User: The target is a pectinesterase from Streptomyces, and the binder is a nanobody.

Target sequence: MSRQVLTVCPEGTEGFRTIGEALARARSGAVISVRPGIYEENLVVATRVTIVAEQARGTVEIRPRRGSVLTLKADAVMLTDLVLRGRDEELPAVDAARGQVAMDGCEVSGASWAAVLARDAGSLAMRDCRVAHG

Starting nanobody: QVQLQESGGGLVQPGGSLRLSCTASESLSNFYSIGWYRQISGKERELVARIYIGTSNTDYSDSVKGRFTITRDNTKNTVYLQMNSLKRGDTAVYYCNALHRRGLIFTEIWGQGTQVTVSS

Backbone model:
Amino acid sequence: MSRQVLTVCPEGTEGFRTIGEALARARSGAVISVRPGIYEENLVVATRVTIVAEQARGTVEIRPRRGSVLTLKADAVMLTDLVLRGRDEELPAVDAARGQVAMDGCEVSGASWAAVLARDAGSLAMRDCRVAHG
Amino acid sequence: QVQLQESGGGLVQPGGSLRLSCTASESLSNFYSIGWYRQISGKERELVARIYIGTSNTDYSDSVKGRFTITRDNTKNTVYLQMNSLKRGDTAVYYCNALHRRGLIFTEIWGQGTQVTVSS
């Protein structure tokens, strides 16, 4: 059995319409493969998953109106080739509250004092990423 | 790996004074903020005092205003909490807390804690 792969398509023609729906169905080690689009979601991750742009870097943008783009509450998450756009003026775009947030090829921007925060129980691993104030 | 080394706790009578120190393993300029939280037995950690390194602005909880003073010594990479007019209600474990900053990436660091006991 290969690892679980969950597809996210904003048009709803295949797989899940939202990343959050895919996260709710993900088992540990799952890959969530996200098709091009803009996703207005707050992602809360509590189990080990990979979230990756299915096609090209920069084609998947996650930009909720409020709150952090991603909060890791346990274990680990790998983010690959995503654009994370925080618009909350008080909260970080990425919050590694507990566990490791690993990012490869991501662009992260935030509207608050921090774009990325690793709390005491959290950690960050970043490669080939751009971090900016938006 | 960035570390915080705390000192200065102990036993003191009501009305007494103590000074806590928190020494960082790096230049203070690498931090956004450094300060203290305390955990009174049976309660959650609460902010006591914090200094923002870039501006030197300070925050104090209402319960300690006028009695506690946070200062820093950049040459020793150390932040101090001077605690005067101590009360039994100040008994707690005091933790140094820092936000290390690299651009827009922040990492929170906690000290191991030091006991302050105010008792007659």

Where do they meet?

Advisor: The site covers target residues W113 to D120, a short strand and its flanking loops, along with nearby L124, M126 and V131 to H133. The nanobody's CDR3 loop pairs with that strand through backbone hydrogen bonds. Numbering is sequential along each chain and follows no antibody scheme. All structures and binding effects here are computed predictions, not measurements.

User: Taking the starting nanobody as the reference, give me a call on I105Y: keep, cut, or indifferent?

Advisor: Cut; predicted binding worsens sharply. Binder I105 rests against target V116, M126 and V131, whereas the tyrosine candidate has no reliable bound structure. This hydrophobic patch may accommodate a large, hydroxyl-bearing ring poorly.

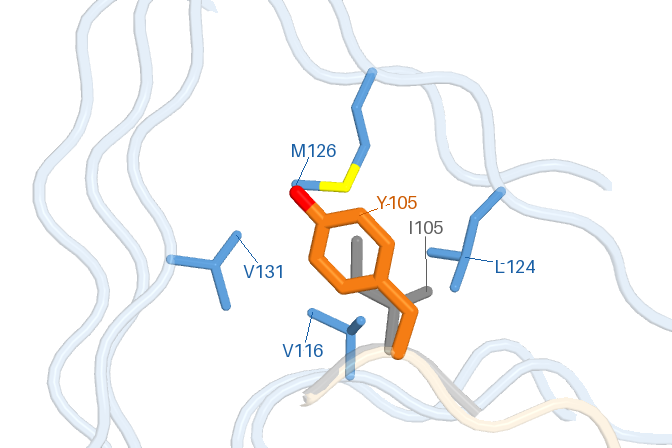
I105Y, with the old side chain gray, the new one orange, and target V116, L124, M126 and V131 blue. In every panel, a dashed line is a polar contact in that particular model; some don't hold up in repeat predictions, and the text doesn't count them.

User: Explain briefly how L104V/F106I changes binding.

Advisor: It severely erodes predicted binding. Binder L104 touches target A115, A132 and H133, while binder F106 touches target W113 and A114. The replacements stay hydrophobic, but the candidate cannot be placed with confidence, and neither can be blamed alone.

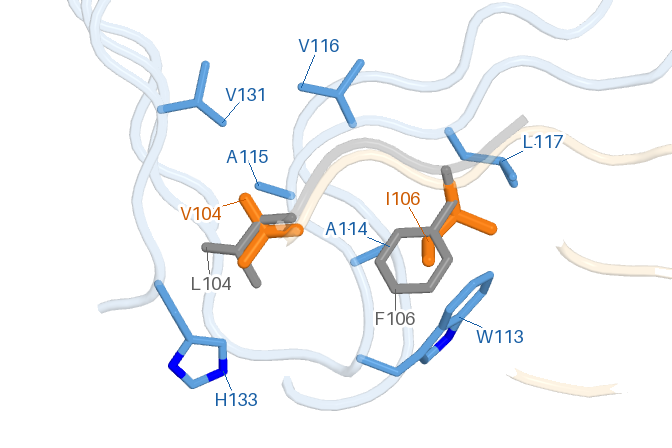
L104V/F106I beside target W113 to L117, V131 and H133.

User: Is binding enhanced by F106D?

Advisor: No, it is predicted to be greatly diminished, and no dependable complex emerges. Aspartate puts a charge where phenylalanine lies against target W113 and A114, probably a costly exchange on a nonpolar surface.

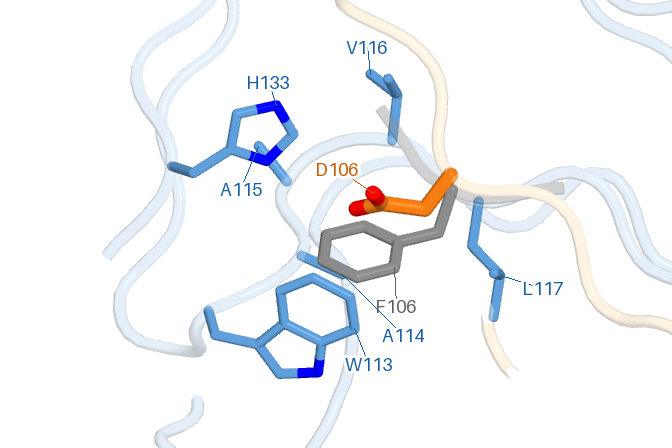
F106D beside target W113 to L117 and H133.

User: What is your call on F106Y?

Advisor: Cut; computed binding worsens. Tyrosine retains the packing on target W113 and A114 and the backbone bonds to V116 and A118, and adds a hydrogen bond to the W113 backbone. That bond may not repay the cost of taking the hydroxyl out of water.

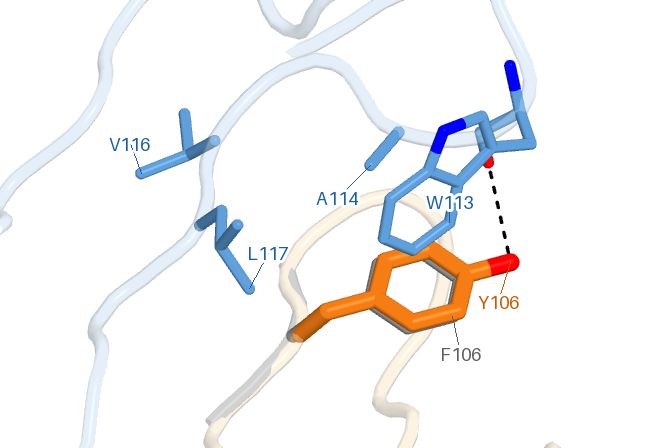
F106Y beside target W113, A114, V116 and L117.

User: How does F106V change binding?

Advisor: It boosts predicted binding, and this candidate becomes the reference. Valine preserves the backbone bonds and the contacts with target W113 and A114, and also reaches L117. Binder Y32, in CDR1, now meets target W113 too. The compact side chain seemingly lets the surfaces fit more closely.

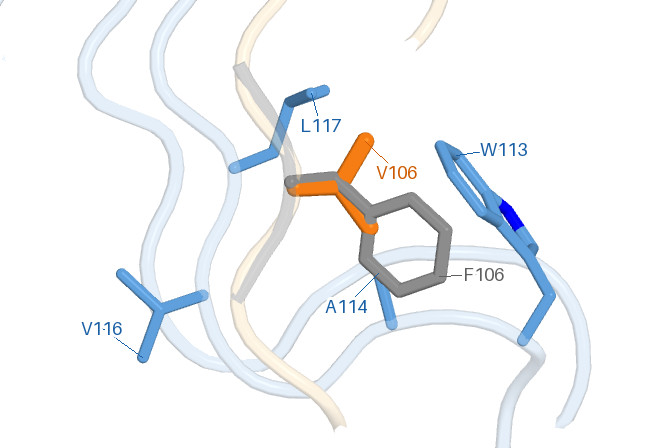
F106V beside target W113, A114, V116 and L117.

User: Does L104F/V106L enhance binding over that reference?

Advisor: No, modelled binding is much diminished. Backbone pairing survives, but binder position 104 stops packing against target A115 and V131, and position 106 loses target L117. Both larger side chains appear to fit less well, though their effects are not separated.

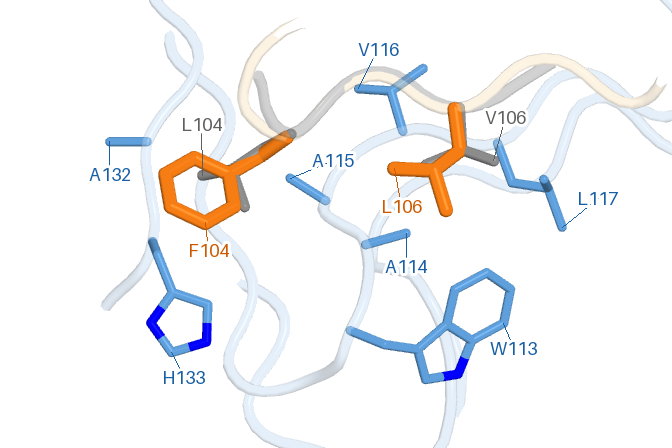
L104F/V106L with target W113 to L117, A132 and H133.

User: Keep, cut, or indifferent on Y32R/V106F?

Advisor: Indifferent; predicted binding is about flat, so the reference stands. Arginine lies against target W113 as tyrosine does. Phenylalanine gives up target L117, and binder L104 loses its packing on target A115. Since phenylalanine alone trails valine, arginine may compensate, but the contacts do not show how.

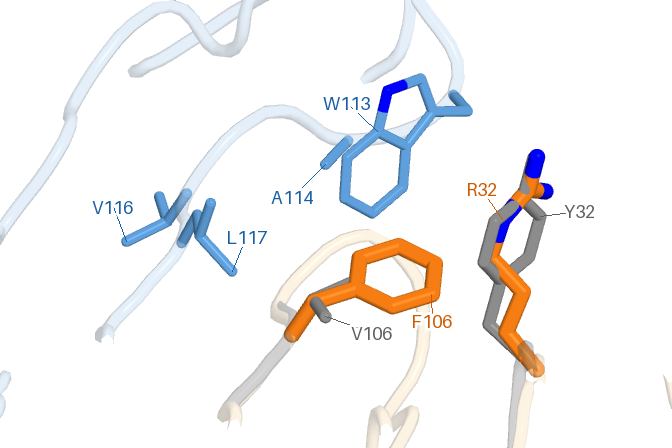
Y32R/V106F with target W113, A114, V116 and L117.

User: What does I105H/I109K do to binding?

Advisor: It leaves computed binding about as is, and neither replacement is carried forward. Binder position 105 trades target M126 and V131 for V116 and L124. Lysine grazes target D120, where binder I109 has no steady contact. Binder E108 switches to a backbone-to-backbone bond with D120, and binder W110 gains a backbone hydrogen bond to it. These gains and losses may cancel.

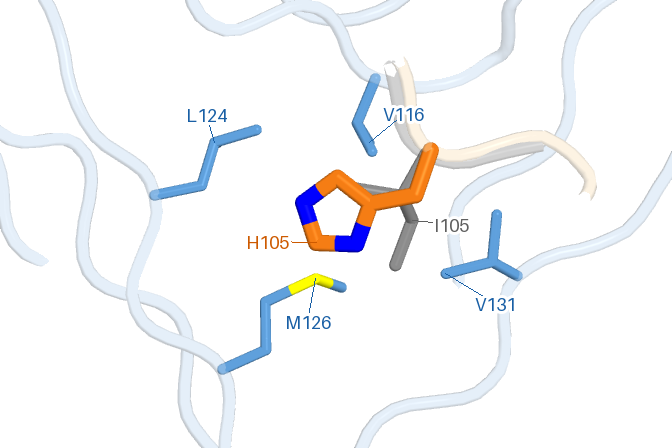
I105H with target V116, L124, M126 and V131.

User: Is binding enhanced by Y32R/V106H?

Advisor: No, it is predicted to be diminished. Binder position 32 still touches target W113, but histidine lacks valine's contact with target L117. Y32R paired with phenylalanine holds level, which suggests that the more polar ring suits position 106 less well.

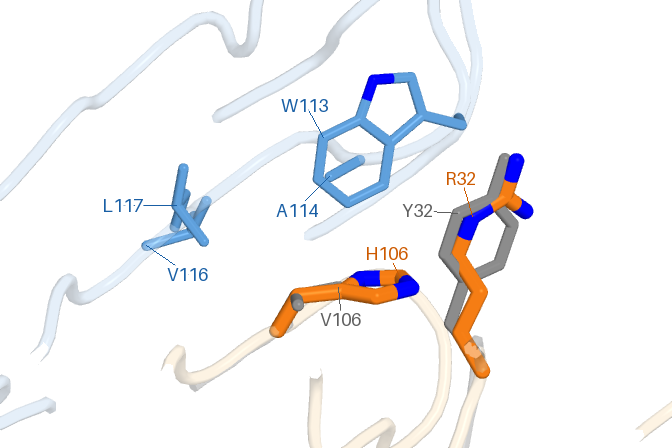
Y32R/V106H with target W113, A114, V116 and L117.

User: Give me a call on L104F/I105M.

Advisor: Cut; expected binding worsens. Methionine retains isoleucine's contacts with target M126 and V131, but phenylalanine loses leucine's packing on target A115 and V131. Binder E108 also loses its hydrogen bond to the target D120 backbone. The ring may fit poorly, although methionine's flexibility could contribute.

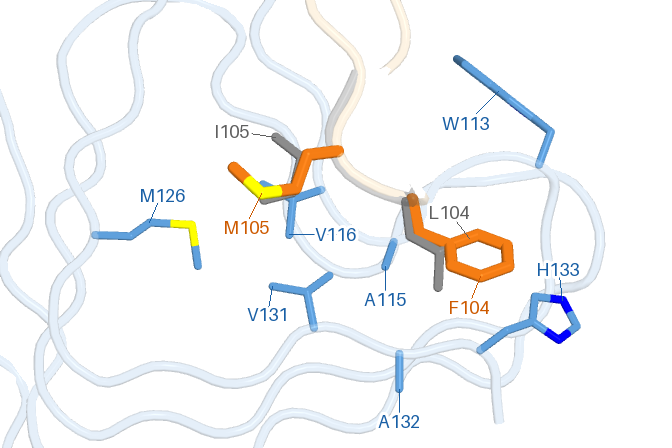
L104F/I105M with target A115, V116, M126 and V131 to H133.

User: How does L99F/L104G change binding?

Advisor: It boosts predicted binding, so both replacements join V106 in the reference. Binder position 99 keeps target W113 and, as phenylalanine, extends to L117. Glycine sheds leucine's packing on target A115 and V131 to H133, yet retains the backbone bonds to A115 and V116. The ring may cover the hydrophobic surface better, and glycine may ease the loop's turn, but neither can take sole credit.

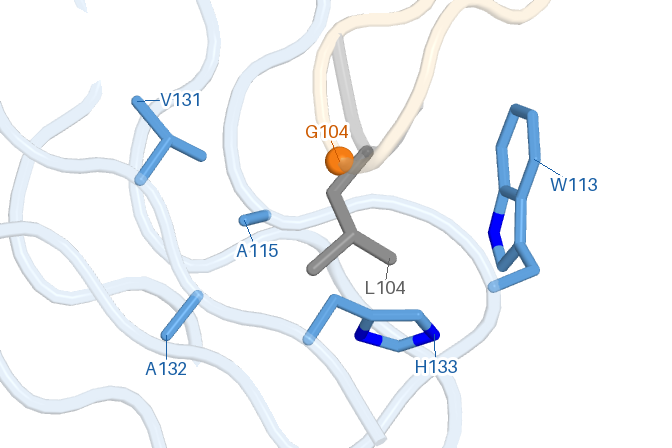
L104G with target W113, A115, V131, A132 and H133.

User: Does V106Y enhance binding from here?

Advisor: No, modelled binding is greatly diminished, with no trustworthy bound arrangement. Binder V106 and F99 both contact target W113 and L117, so a tyrosine could crowd that shared surface.

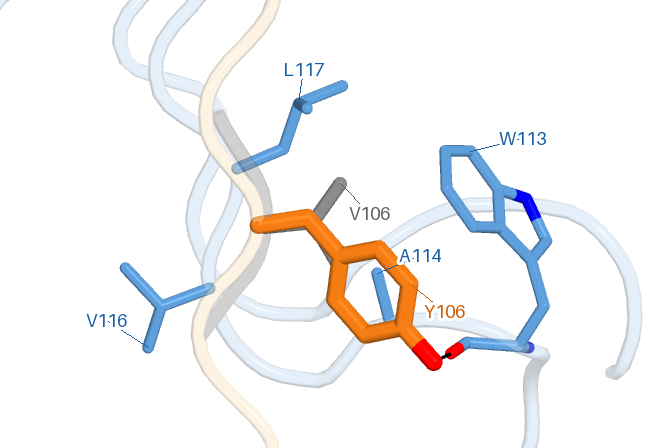
V106Y near target W113, A114, V116 and L117.

User: Is V106M/E108L one to keep?

Advisor: Cut it; predicted binding worsens greatly. Methionine loses target L117. Leucine keeps glutamate's backbone bond to target A118 and its packing on R119, but its side chain cannot hydrogen-bond to the D120 backbone. Binder R101 also loses a hydrogen bond to the target W113 backbone, and binder W110 leaves target D120. A new contact between binder I105 and target L124 apparently cannot offset all this.

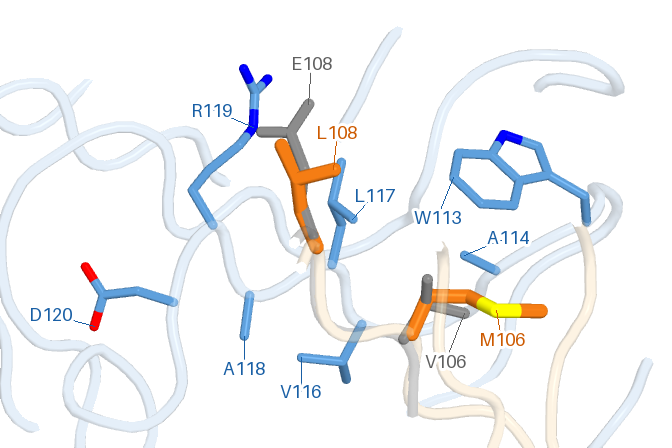
V106M/E108L near target W113, A114 and V116 to D120.

User: How does V106H alone affect binding?

Advisor: It strongly erodes computed binding. Histidine loses valine's contact with target L117 and forms a hydrogen bond to the W113 backbone, while binder R101 loses its own bond there. The new bond seems merely to displace an existing one, at the expense of packing.

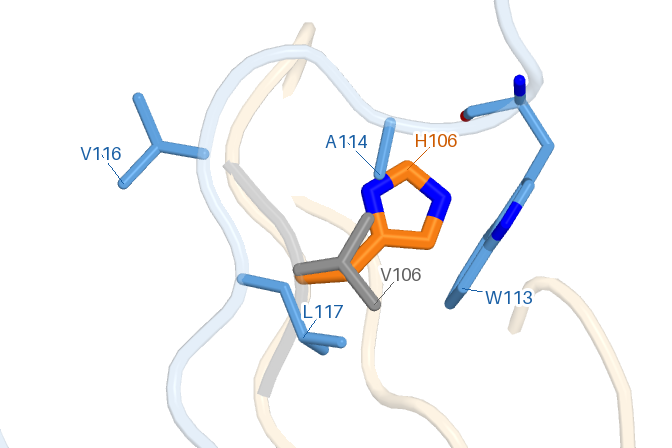
V106H near target W113, A114, V116 and L117.

User: Is binding enhanced by G54D/V106H?

Advisor: No, it is predicted to be far weaker. Binder position 54, in CDR2, makes no lasting target contact as either residue. Histidine again loses target L117 and bonds to the W113 backbone as binder R101 lets go, so it probably accounts for the decline.

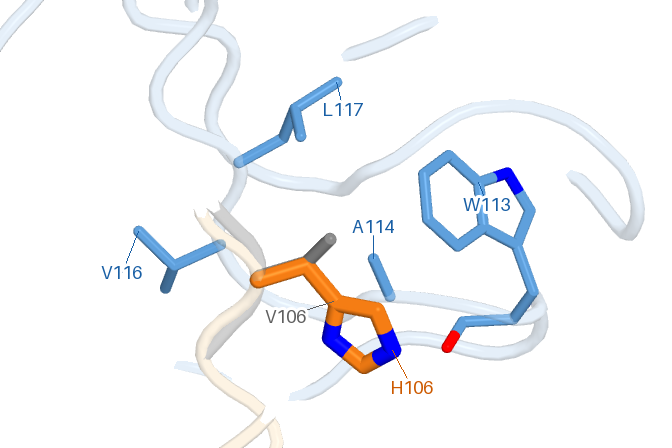
V106H near target W113, A114, V116 and L117.

User: Your call on F99V/V106F?

Advisor: Cut; expected binding worsens sharply, and the candidate has no convincing placement. In the reference, both binder residues touch target W113 and L117. Swapping them preserves the overall composition, so where each shape sits appears to matter.

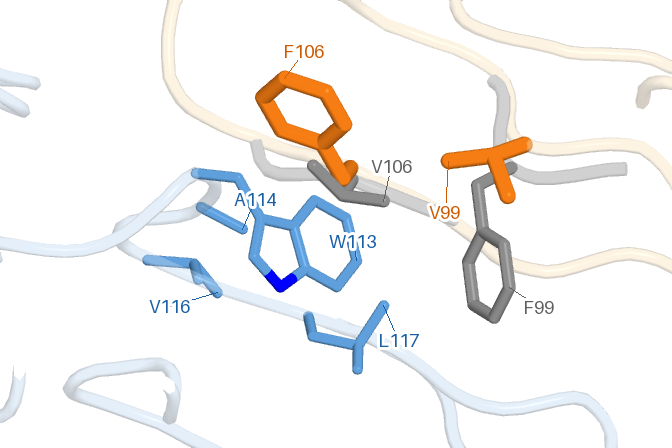
F99V/V106F near target W113, A114, V116 and L117.

User: Explain what F99I does to binding.

Advisor: It erodes predicted binding badly. Isoleucine still touches target W113 but misses L117, as the original leucine does. This suggests that the ring's reach and broad face matter beyond simple hydrophobicity.

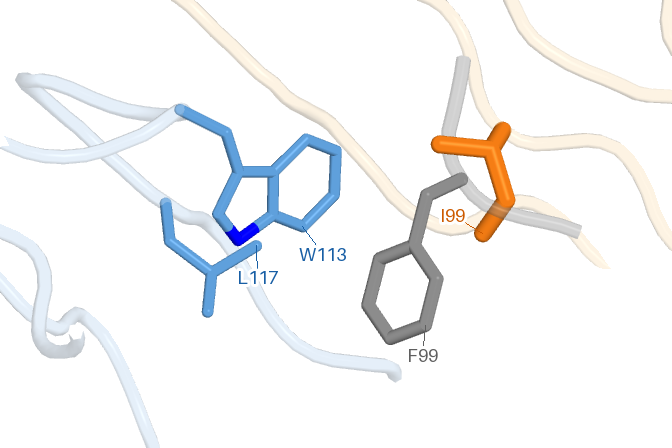
F99I near target W113 and L117.

User: Does E108P enhance binding?

Advisor: No, modelled binding is greatly diminished. Proline sits against target A118 and R119, but glutamate's hydrogen bonds to the A118 and D120 backbones disappear. Proline has no backbone NH, so it probably interrupts the strand pairing. A new hydrogen bond from binder W110 to target D120 does not rescue the candidate.

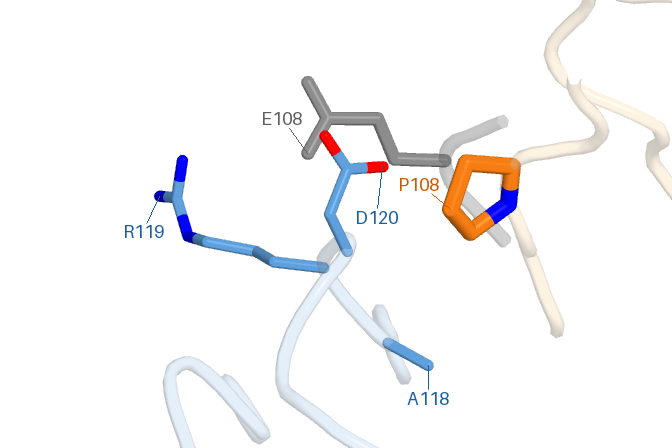
E108P near target A118, R119 and D120.

User: Which design comes out best overall?

Advisor: The nanobody carrying L99F/L104G/F106V. It is predicted to bind far better than the starting design, and its interface is modelled with confidence.

Final sequence: QVQLQESGGGLVQPGGSLRLSCTASESLSNFYSIGWYRQISGKERELVARIYIGTSNTDYSDSVKGRFTITRDNTKNTVYLQMNSLKRGDTAVYYCNAFHRRGGIVTEIWGQGTQVTVSS

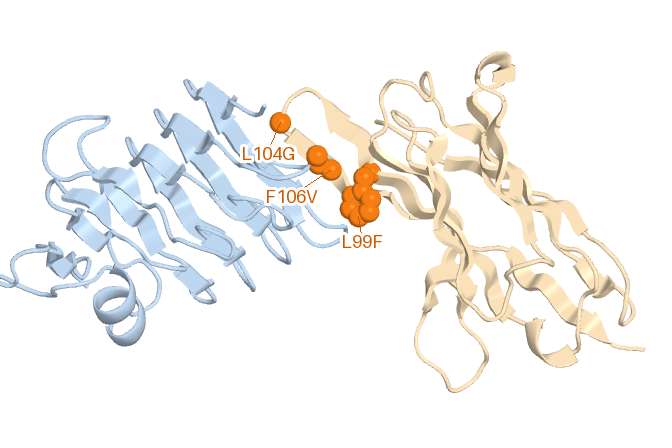
The whole final complex, with the target pale blue, the binder pale orange and the side chains changed by L99F/L104G/F106V as orange spheres.

User: What does this target want from a binder?

Advisor: The predictions favor a CDR3 that pairs with the target strand, with the backbones of binder G104, V106 and E108 bonding along target A115, V116 and A118. They also favor close packing on target W113 and L117, supplied by an aromatic ring at binder position 99 and a compact valine at 106. Binder Y32 adds packing on W113, and binder R101 bonds to its backbone.

Elsewhere on the binder, position 104 needs no side chain, at least alongside F99. Isoleucine at 105 covers target M126 and V131, and histidine is tolerated there when paired with I109K. Glutamate at 108 lies on target R119 and bonds to the backbone of D120, a residue that binder W110 also touches.

The predictions argue against aspartate, histidine or tyrosine at binder position 106, tyrosine at 105, isoleucine at 99 and proline at 108. Phenylalanine at 104 and leucine at 108 are also suspect, though they appear only in paired replacements. Overall, they favor preserving the backbone pairing and the fit around target W113 and L117 over adding an isolated hydrogen bond.